Q: The target is a response regulatory domain-containing protein from Rhizobiaceae: MPETKTILVLEDDGLLAMDMEDFLLDEGYAVLGPFSTITRALEALGKAAVDFAIVDLNLNGLFSFPVIDALQERGIPLIVCSGYAELPEIKARLSGLPLLPKPWNAARLSSLIETVFINGTQAS

The starting binder is this nanobody: QLQLVESGGGLVQAGGSMRLSCAASRNIDIYYMGWHRQAPGKQRELVALIGRRRIAYADSVKGRFTISRDNTKNTVYLQMNSLKVEDTAVYYCAAWDSRTGELYWGQGTQVTVSS

Structure prediction before any mutation:
Amino acid sequence: MPETKTILVLEDDGLLAMDMEDFLLDEGYAVLGPFSTITRALEALGKAAVDFAIVDLNLNGLFSFPVIDALQERGIPLIVCSGYAELPEIKARLSGLPLLPKPWNAARLSSLIETVFINGTQAS
Amino acid sequence: QLQLVESGGGLVQAGGSMRLSCAASRNIDIYYMGWHRQAPGKQRELVALIGRRRIAYADSVKGRFTISRDNTKNTVYLQMNSLKVEDTAVYYCAAWDSRTGELYWGQGTQVTVSS
């Protein structure tokens, strides 16, 4: 059996968070979170091993760049959930990052996990 | 479009009980359903969630409130026991489904708890 991979989830909407957690558990992942704040996500990242992350960009008006930057510094593959019509300067900071458009759906998320997490990490 | 209509709110004495209902315009068995509330001057906060497999409660209501659903009636309930003045708020029903990616809200029902 392959080792269970842990996905950090940052999402401040409780309904969306519960649905995403259930989806990931069904796909065979362990979930760290879901966290609703930047502070709690950063604390958890400092205490636990994380293989992948799915991070909502906009947390009730706060951008999650501190978490995104920390994940990139540690080399943890991530997917960023983003809304449409992002400002050009925000779009530039997201350049090159895998984006999950909102509203997300299960088929779109499954496809993105395959291409970003699975194919991107199988080099070892 | 999914329509959600809350009912059952009103005035109740502290320590009392009340049951809220959320009637949906069509089948709800695929949705993650929730109750949120908003007190005057405060942000809307989560109260209870009922997903396909499990239920979650805010710490402030755990042990006092019970969420349930009846899919044959397309209705979600919130049983509120041991009510406190701080439970006074407008209560909103919400529905989410990742297959459609849409979040639906009702218009709310007022709950007022008097001392």

A: Every structure and every effect on binding here is computed by a model, not measured.

Q: The first trial puts glutamate in place of the binder's Asp97, in CDR3, numbering straight along the chain. What happens?

A: Asp97 only grazes the target's Asp19. Predicted affinity is essentially unchanged, so the starting design remains the current lead. Glutamate makes no lasting contact, which suggests that neither acid contributes much here.

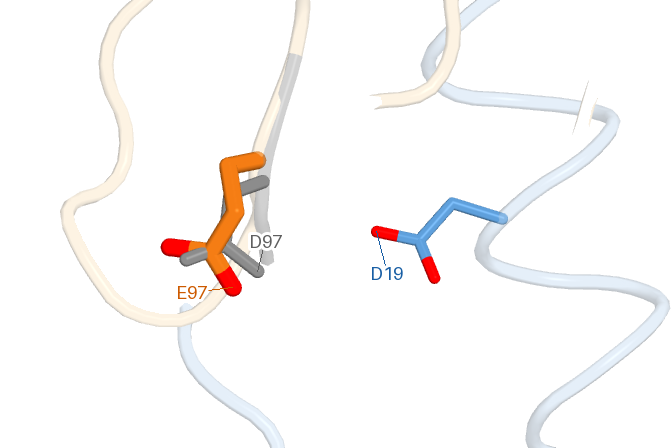
Glutamate (orange) in place of the binder's Asp97 (gray), with the target's Asp19 (blue). The close-ups each come from a single predicted structure, whose polar contacts are dashed; the description keeps to bonds found in a majority of the models.

Q: What about threonine in place of Gly51, in CDR2?

A: Gly51 lies just within reach of the target's Met18. The variant is far less likely to bind, by the model, and is dropped. No reliable bound arrangement emerges, so the reason is uncertain: the position may lack room for a side chain, or need glycine's backbone flexibility.

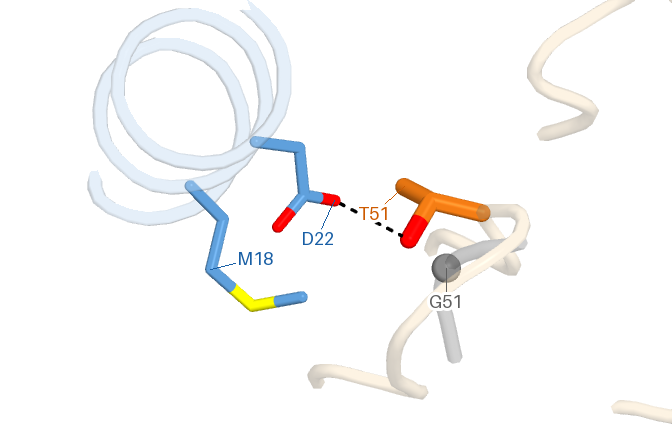
Threonine in place of Gly51, with the target's Met18 and Asp22.

Q: And tyrosine in place of Leu103, in CDR3?

A: Leu103 brushes the target's Asp13 and Leu15. Predicted affinity increases, and this becomes the current lead. Tyr103 packs against the target's Asp13, Leu15 and Leu16 and hydrogen-bonds to Asp13. Tyrosine probably suits this mixed surface because its ring can cover the leucines while its hydroxyl can partner the acid.

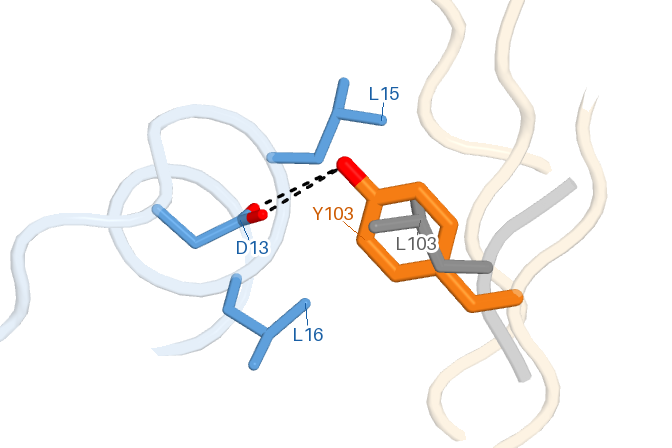
Tyrosine in place of Leu103, with the target's Asp13, Leu15 and Leu16.

Q: With Tyr103 carried forward, how does threonine in place of Ile55 fare?

A: This CDR2 isoleucine makes glancing contact with the target's Met18. The variant scores level with the current lead and is not kept. Threonine's contact is just as faint, so there seems to be little hydrophobic packing to lose.

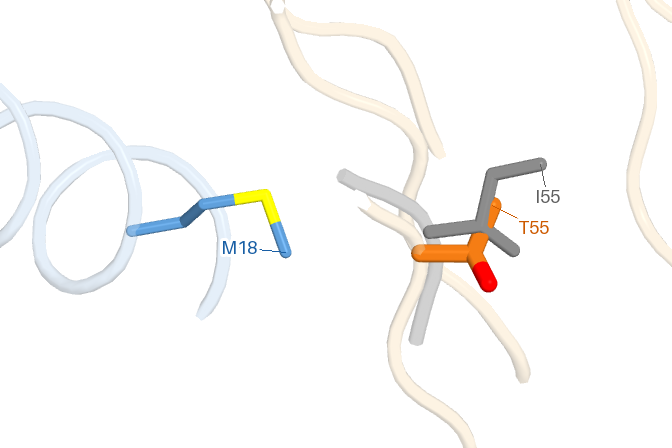
Threonine in place of Ile55, with the target's Met18.

Q: What does tyrosine in place of Gly51 do?

A: The glycine only skims the target's Met18. This edit is predicted to weaken binding greatly and is discarded. The new ring hardly engages the target's Met18 and Asp22. Elsewhere, binder Tyr32 gains contact with target Leu15, but binder Arg53 loses its salt bridge to target Asp26. The added bulk may displace the loop.

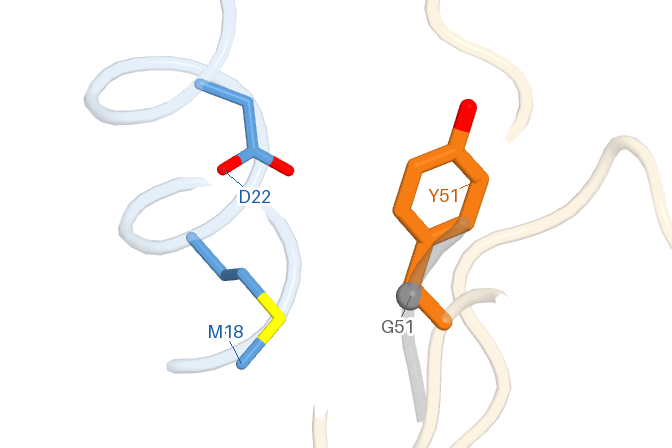
Tyrosine in place of Gly51, with the target's Met18 and Asp22.

Q: How about asparagine in place of Leu49, also in CDR2?

A: Leu49 rests against the target's Gly14, Leu15 and Met18. Predicted affinity holds steady, and the current lead stands. Asparagine keeps the Leu15 and Met18 contacts. The binder's Tyr32 also reaches Leu15, and its Arg52 packs against target Asp22, taking over a salt bridge from Arg54. These shifts may offset the lost Gly14 contact.

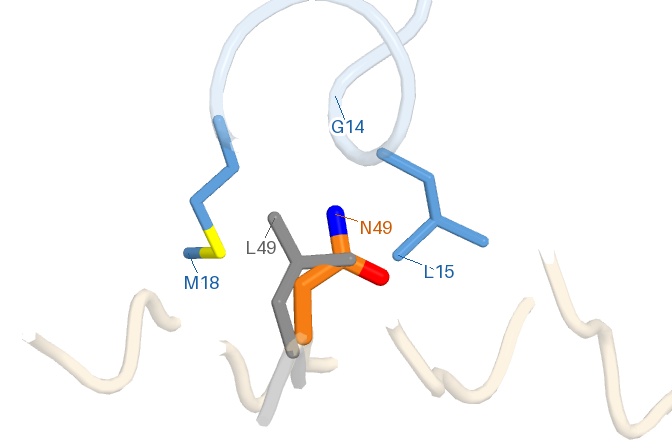
Asparagine in place of Leu49, with the target's Gly14, Leu15 and Met18.

Q: And lysine in place of Leu49?

A: The leucine again starts on the target's Gly14, Leu15 and Met18. The variant is about as likely to bind, by the model, so leucine stays. Lysine preserves those contacts and adds a hydrogen bond to the Gly14 backbone. With asparagine tolerated too, the position appears not to need a strictly hydrophobic residue.

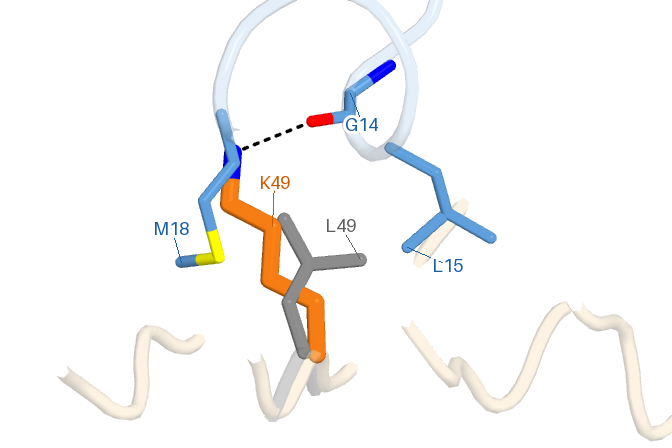
Lysine in place of Leu49, with the target's Gly14, Leu15 and Met18.

Q: What comes of leucine in place of Thr100, in CDR3?

A: Thr100 lightly touches the target's Asn105. The edit makes no real difference to predicted affinity and is left behind. Leucine finds no steady partner, although binder Arg53 gains a salt bridge to target Asp22. Position 100 probably lies too near the rim to matter much.

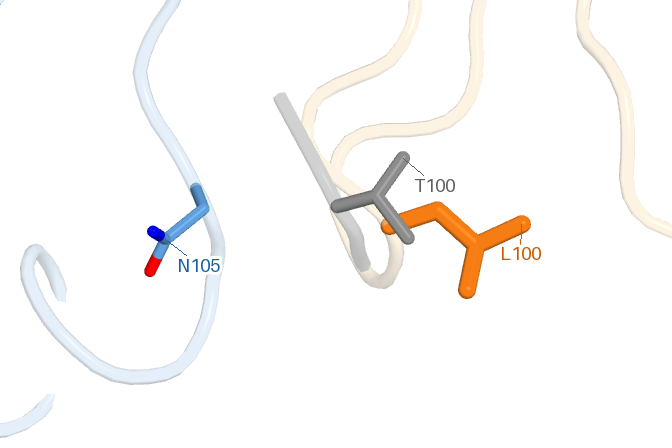
Leucine in place of Thr100, with the target's Asn105.

Q: What about isoleucine in place of Tyr31, in CDR1?

A: Tyr31 has no stable contact with the target. The variant scores above the current lead and replaces it. Ile31 has no stable contact either, but its binder neighbours shift: Tyr32 packs against target Leu15, Arg52 packs against target Asp22, and Arg53 forms a salt bridge to Asp22 as Arg54 loses one. An indirect effect on the loops is plausible, but similar shifts brought no gain in earlier trials, so the contacts do not fully explain this result.

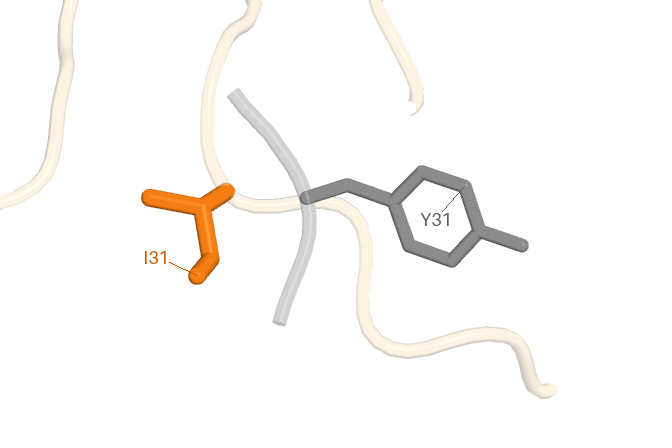
Isoleucine in place of Tyr31, with no target residue near enough to be drawn.

Q: The current lead now carries Ile31 and Tyr103. How does arginine in place of Tyr32 fare?

A: This CDR1 tyrosine lies across the target's Leu15, Met18, Asp19 and Asp22 and hydrogen-bonds to Asp22. Predicted affinity decreases sharply, so tyrosine stays. Arginine forms salt bridges with both aspartates but leaves Leu15 and Met18, and binder Arg52 no longer packs against Asp22. Pairing charges apparently cannot replace the ring's cover of the hydrophobic part of this helix.

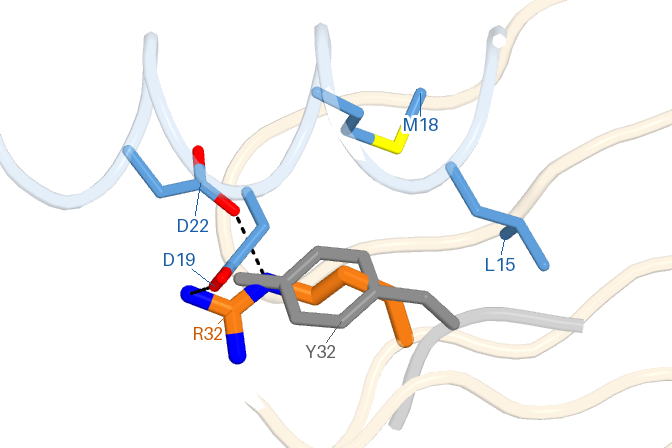
Arginine in place of Tyr32, with the target's Leu15, Met18, Asp19 and Asp22.

Q: And leucine in place of Gly51?

A: Gly51 has only its slight contact with the target's Met18. The variant scores far below the current lead and is dropped. The model cannot place it on the target with confidence. Small polar, aromatic and aliphatic replacements all fare badly, which points to a need for glycine's size or backbone freedom.

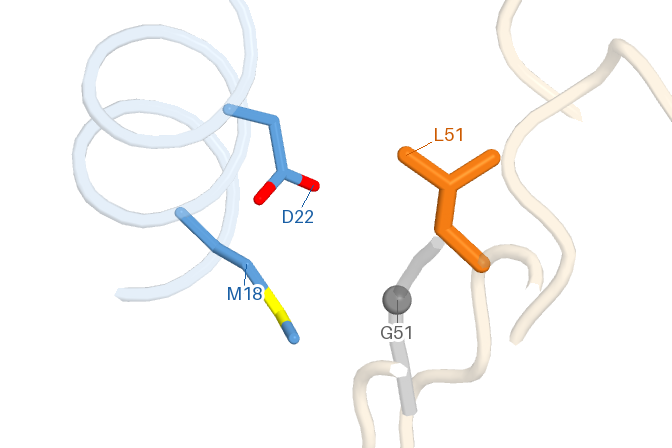
Leucine in place of Gly51, with the target's Met18 and Asp22.

Q: What does histidine in place of Tyr32 do?

A: The tyrosine spans the target's Leu15, Met18, Asp19 and Asp22. With histidine the design is less likely to bind, by the model, and is not kept. The smaller ring retains the other contacts and the hydrogen bond to Asp22 but misses Leu15, so its shorter reach may be the cost.

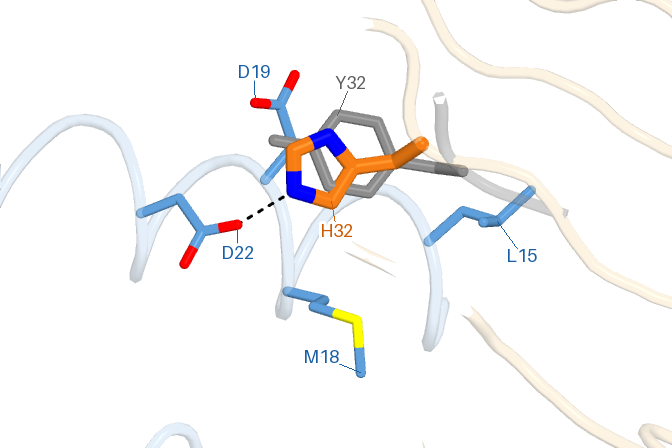
Histidine in place of Tyr32, with the target's Leu15, Met18, Asp19 and Asp22.

Q: How about arginine in place of Gly101, in CDR3?

A: Gly101 just grazes the target's Pro103. The edit is predicted to strengthen binding and joins the current lead. Arg101 forms a salt bridge with the target's Asp19, lies against its Trp104 and hydrogen-bonds to that tryptophan's backbone. The long, positive side chain probably helps by engaging both the acidic helix and a nearby target loop.

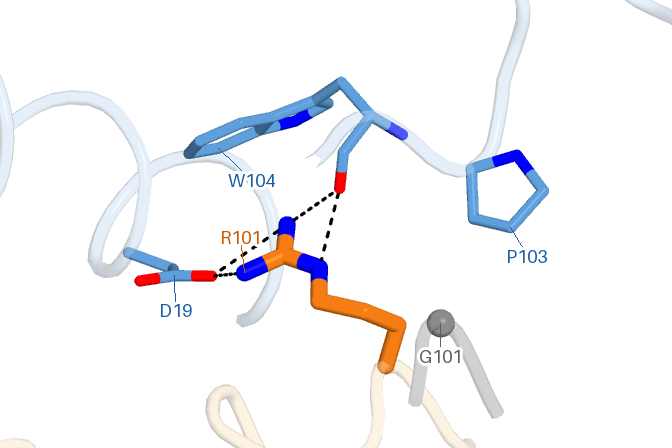
Arginine in place of Gly101, with the target's Asp19, Pro103 and Trp104.

Q: With Ile31, Arg101 and Tyr103 in the binder, what comes of phenylalanine in place of Met33?

A: Met33, in CDR1, brushes the target's Leu15. Predicted affinity stays much the same, and methionine is retained. Phenylalanine touches Leu15 just as lightly, while binder Tyr103 loses its packing against target Leu16. The ring seems poorly placed to add useful contact.

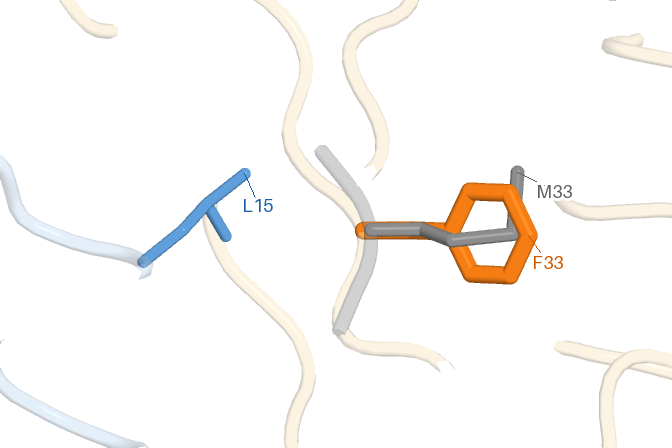
Phenylalanine in place of Met33, with the target's Leu15.

Q: And lysine in place of Tyr32?

A: Tyr32 still covers the target's Leu15, Met18, Asp19 and Asp22. The variant scores below the current lead and is set aside. Lysine makes salt bridges to both aspartates and keeps Met18 but loses Leu15, and the binder's Arg52 and Arg53 stop packing against Asp22. As with arginine, new salt bridges seem not to repay the lost packing.

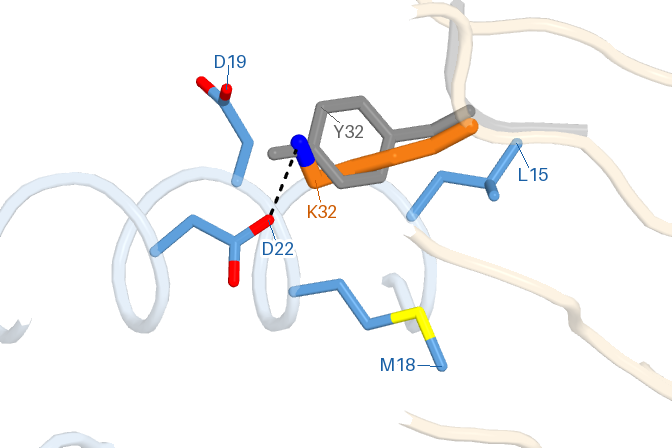
Lysine in place of Tyr32, with the target's Leu15, Met18, Asp19 and Asp22.

Q: What happens with phenylalanine in place of Ala94, at the base of CDR3?

A: Ala94 makes faint contact with the target's Leu15. Predicted affinity decreases steeply, and alanine stays. Phenylalanine has no steady hold on the target. Binder Tyr32 loses its packing against target Asp22, binder Arg53 its hydrogen bond to that residue's backbone, and binder Leu49 its contact with target Gly14, though binder Arg54 gains packing against target Glu21. Such scattered changes suggest that the large ring alters how the whole nanobody sits.

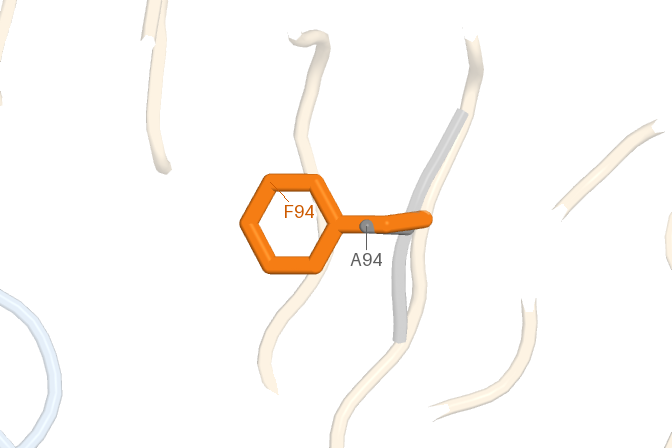
Phenylalanine in place of Ala94, with the old binder laid onto the new pose and no target residue near enough to be drawn.

Q: How does histidine in place of Tyr32 fare now that Arg101 is present?

A: The tyrosine has the same footprint on the target's Leu15, Met18, Asp19 and Asp22. The edit is again predicted to weaken binding and is not adopted. Histidine still hydrogen-bonds to Asp22 but packs only against Met18 and Asp19. Every replacement tried here loses Leu15, which supports the idea that tyrosine's broad ring matters.

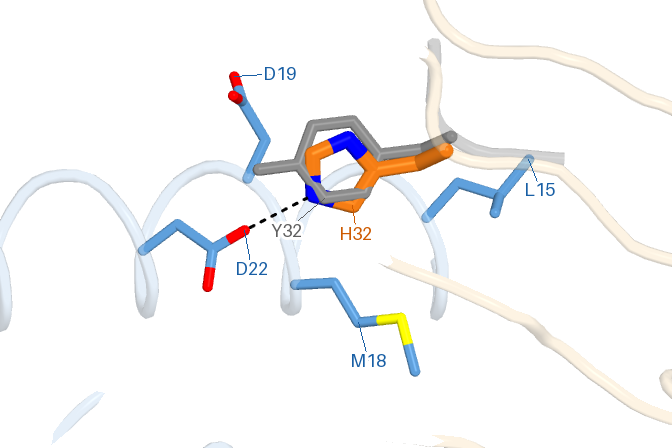
Histidine in place of Tyr32, with the target's Leu15, Met18, Asp19 and Asp22.

Q: What about leucine in place of Arg52, in CDR2?

A: Arg52 packs against the target's Asp22 and forms salt bridges with Asp22 and Asp26. The variant scores on a par with the current lead, which stands. Leucine only skims Asp22, and binder Arg53 loses its hydrogen bond to the Asp22 backbone. The lost salt bridges may be dispensable because neighbouring arginines serve the same acidic patch.

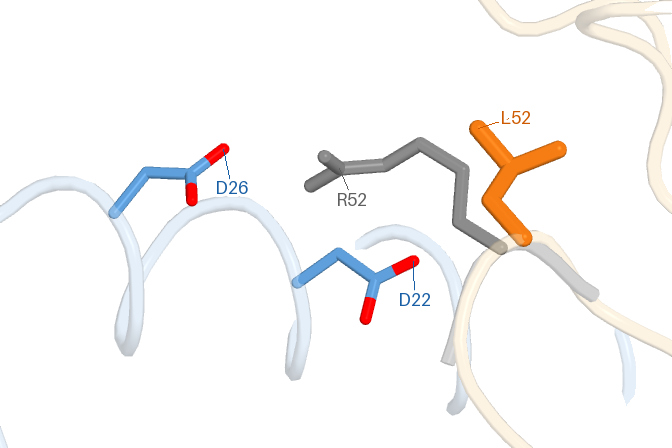
Leucine in place of Arg52, with the target's Asp22 and Asp26.

Q: And histidine in place of Ile55?

A: Ile55 still sits at the fringe of the target's Met18. The design is about equally likely to bind, by the model, so isoleucine remains. Histidine's contact is marginal too, as threonine's was, suggesting a tolerant position at the edge of the interface.

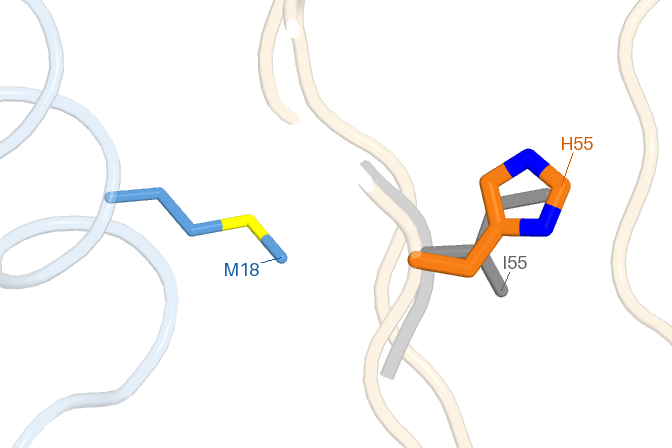
Histidine in place of Ile55, with the target's Met18.

Q: Which design comes out best overall?

A: It is the one with isoleucine in place of Tyr31, arginine in place of Gly101 and tyrosine in place of Leu103. It scores far above the starting design, and its interface is predicted with confidence. Its sequence is: QLQLVESGGGLVQAGGSMRLSCAASRNIDIIYMGWHRQAPGKQRELVALIGRRRIAYADSVKGRFTISRDNTKNTVYLQMNSLKVEDTAVYYCAAWDSRTREYYWGQGTQVTVSS

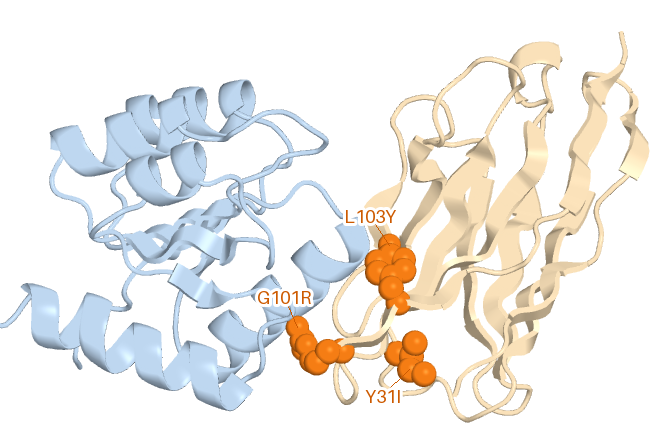
The whole final complex, with the target in pale blue, the binder in pale orange and the side chains that differ from the start as orange spheres.

Q: So what does this target want from a binder?

A: The predictions favor covering the target's hydrophobic Leu15, Leu16 and Met18 while pairing with the acids beside them. Large aromatic residues that can hydrogen-bond do both jobs: the binder's Tyr32, Trp96 and Tyr103 pack on this patch and bond to the target's Asp22, Asp19 and Asp13, respectively. Binder Leu49 adds packing, though asparagine or lysine serves about as well.

Around that core, the predictions favor arginine at binder position 101, reaching the target's Asp19 and Trp104. The binder's Arg52, Arg53 and Arg54 meet the target's Glu21, Asp22 and Asp26, although Arg52 appears replaceable. Trp96, Arg53 and Arg54 are never edited, so their roles rest on modelled contacts alone. Isoleucine is preferred to tyrosine at position 31, probably for an indirect reason.

The edits to avoid, by the model, are adding a side chain at Gly51, putting a bulky ring at Ala94, and trading Tyr32 for histidine or a positive residue, even one that gains salt bridges.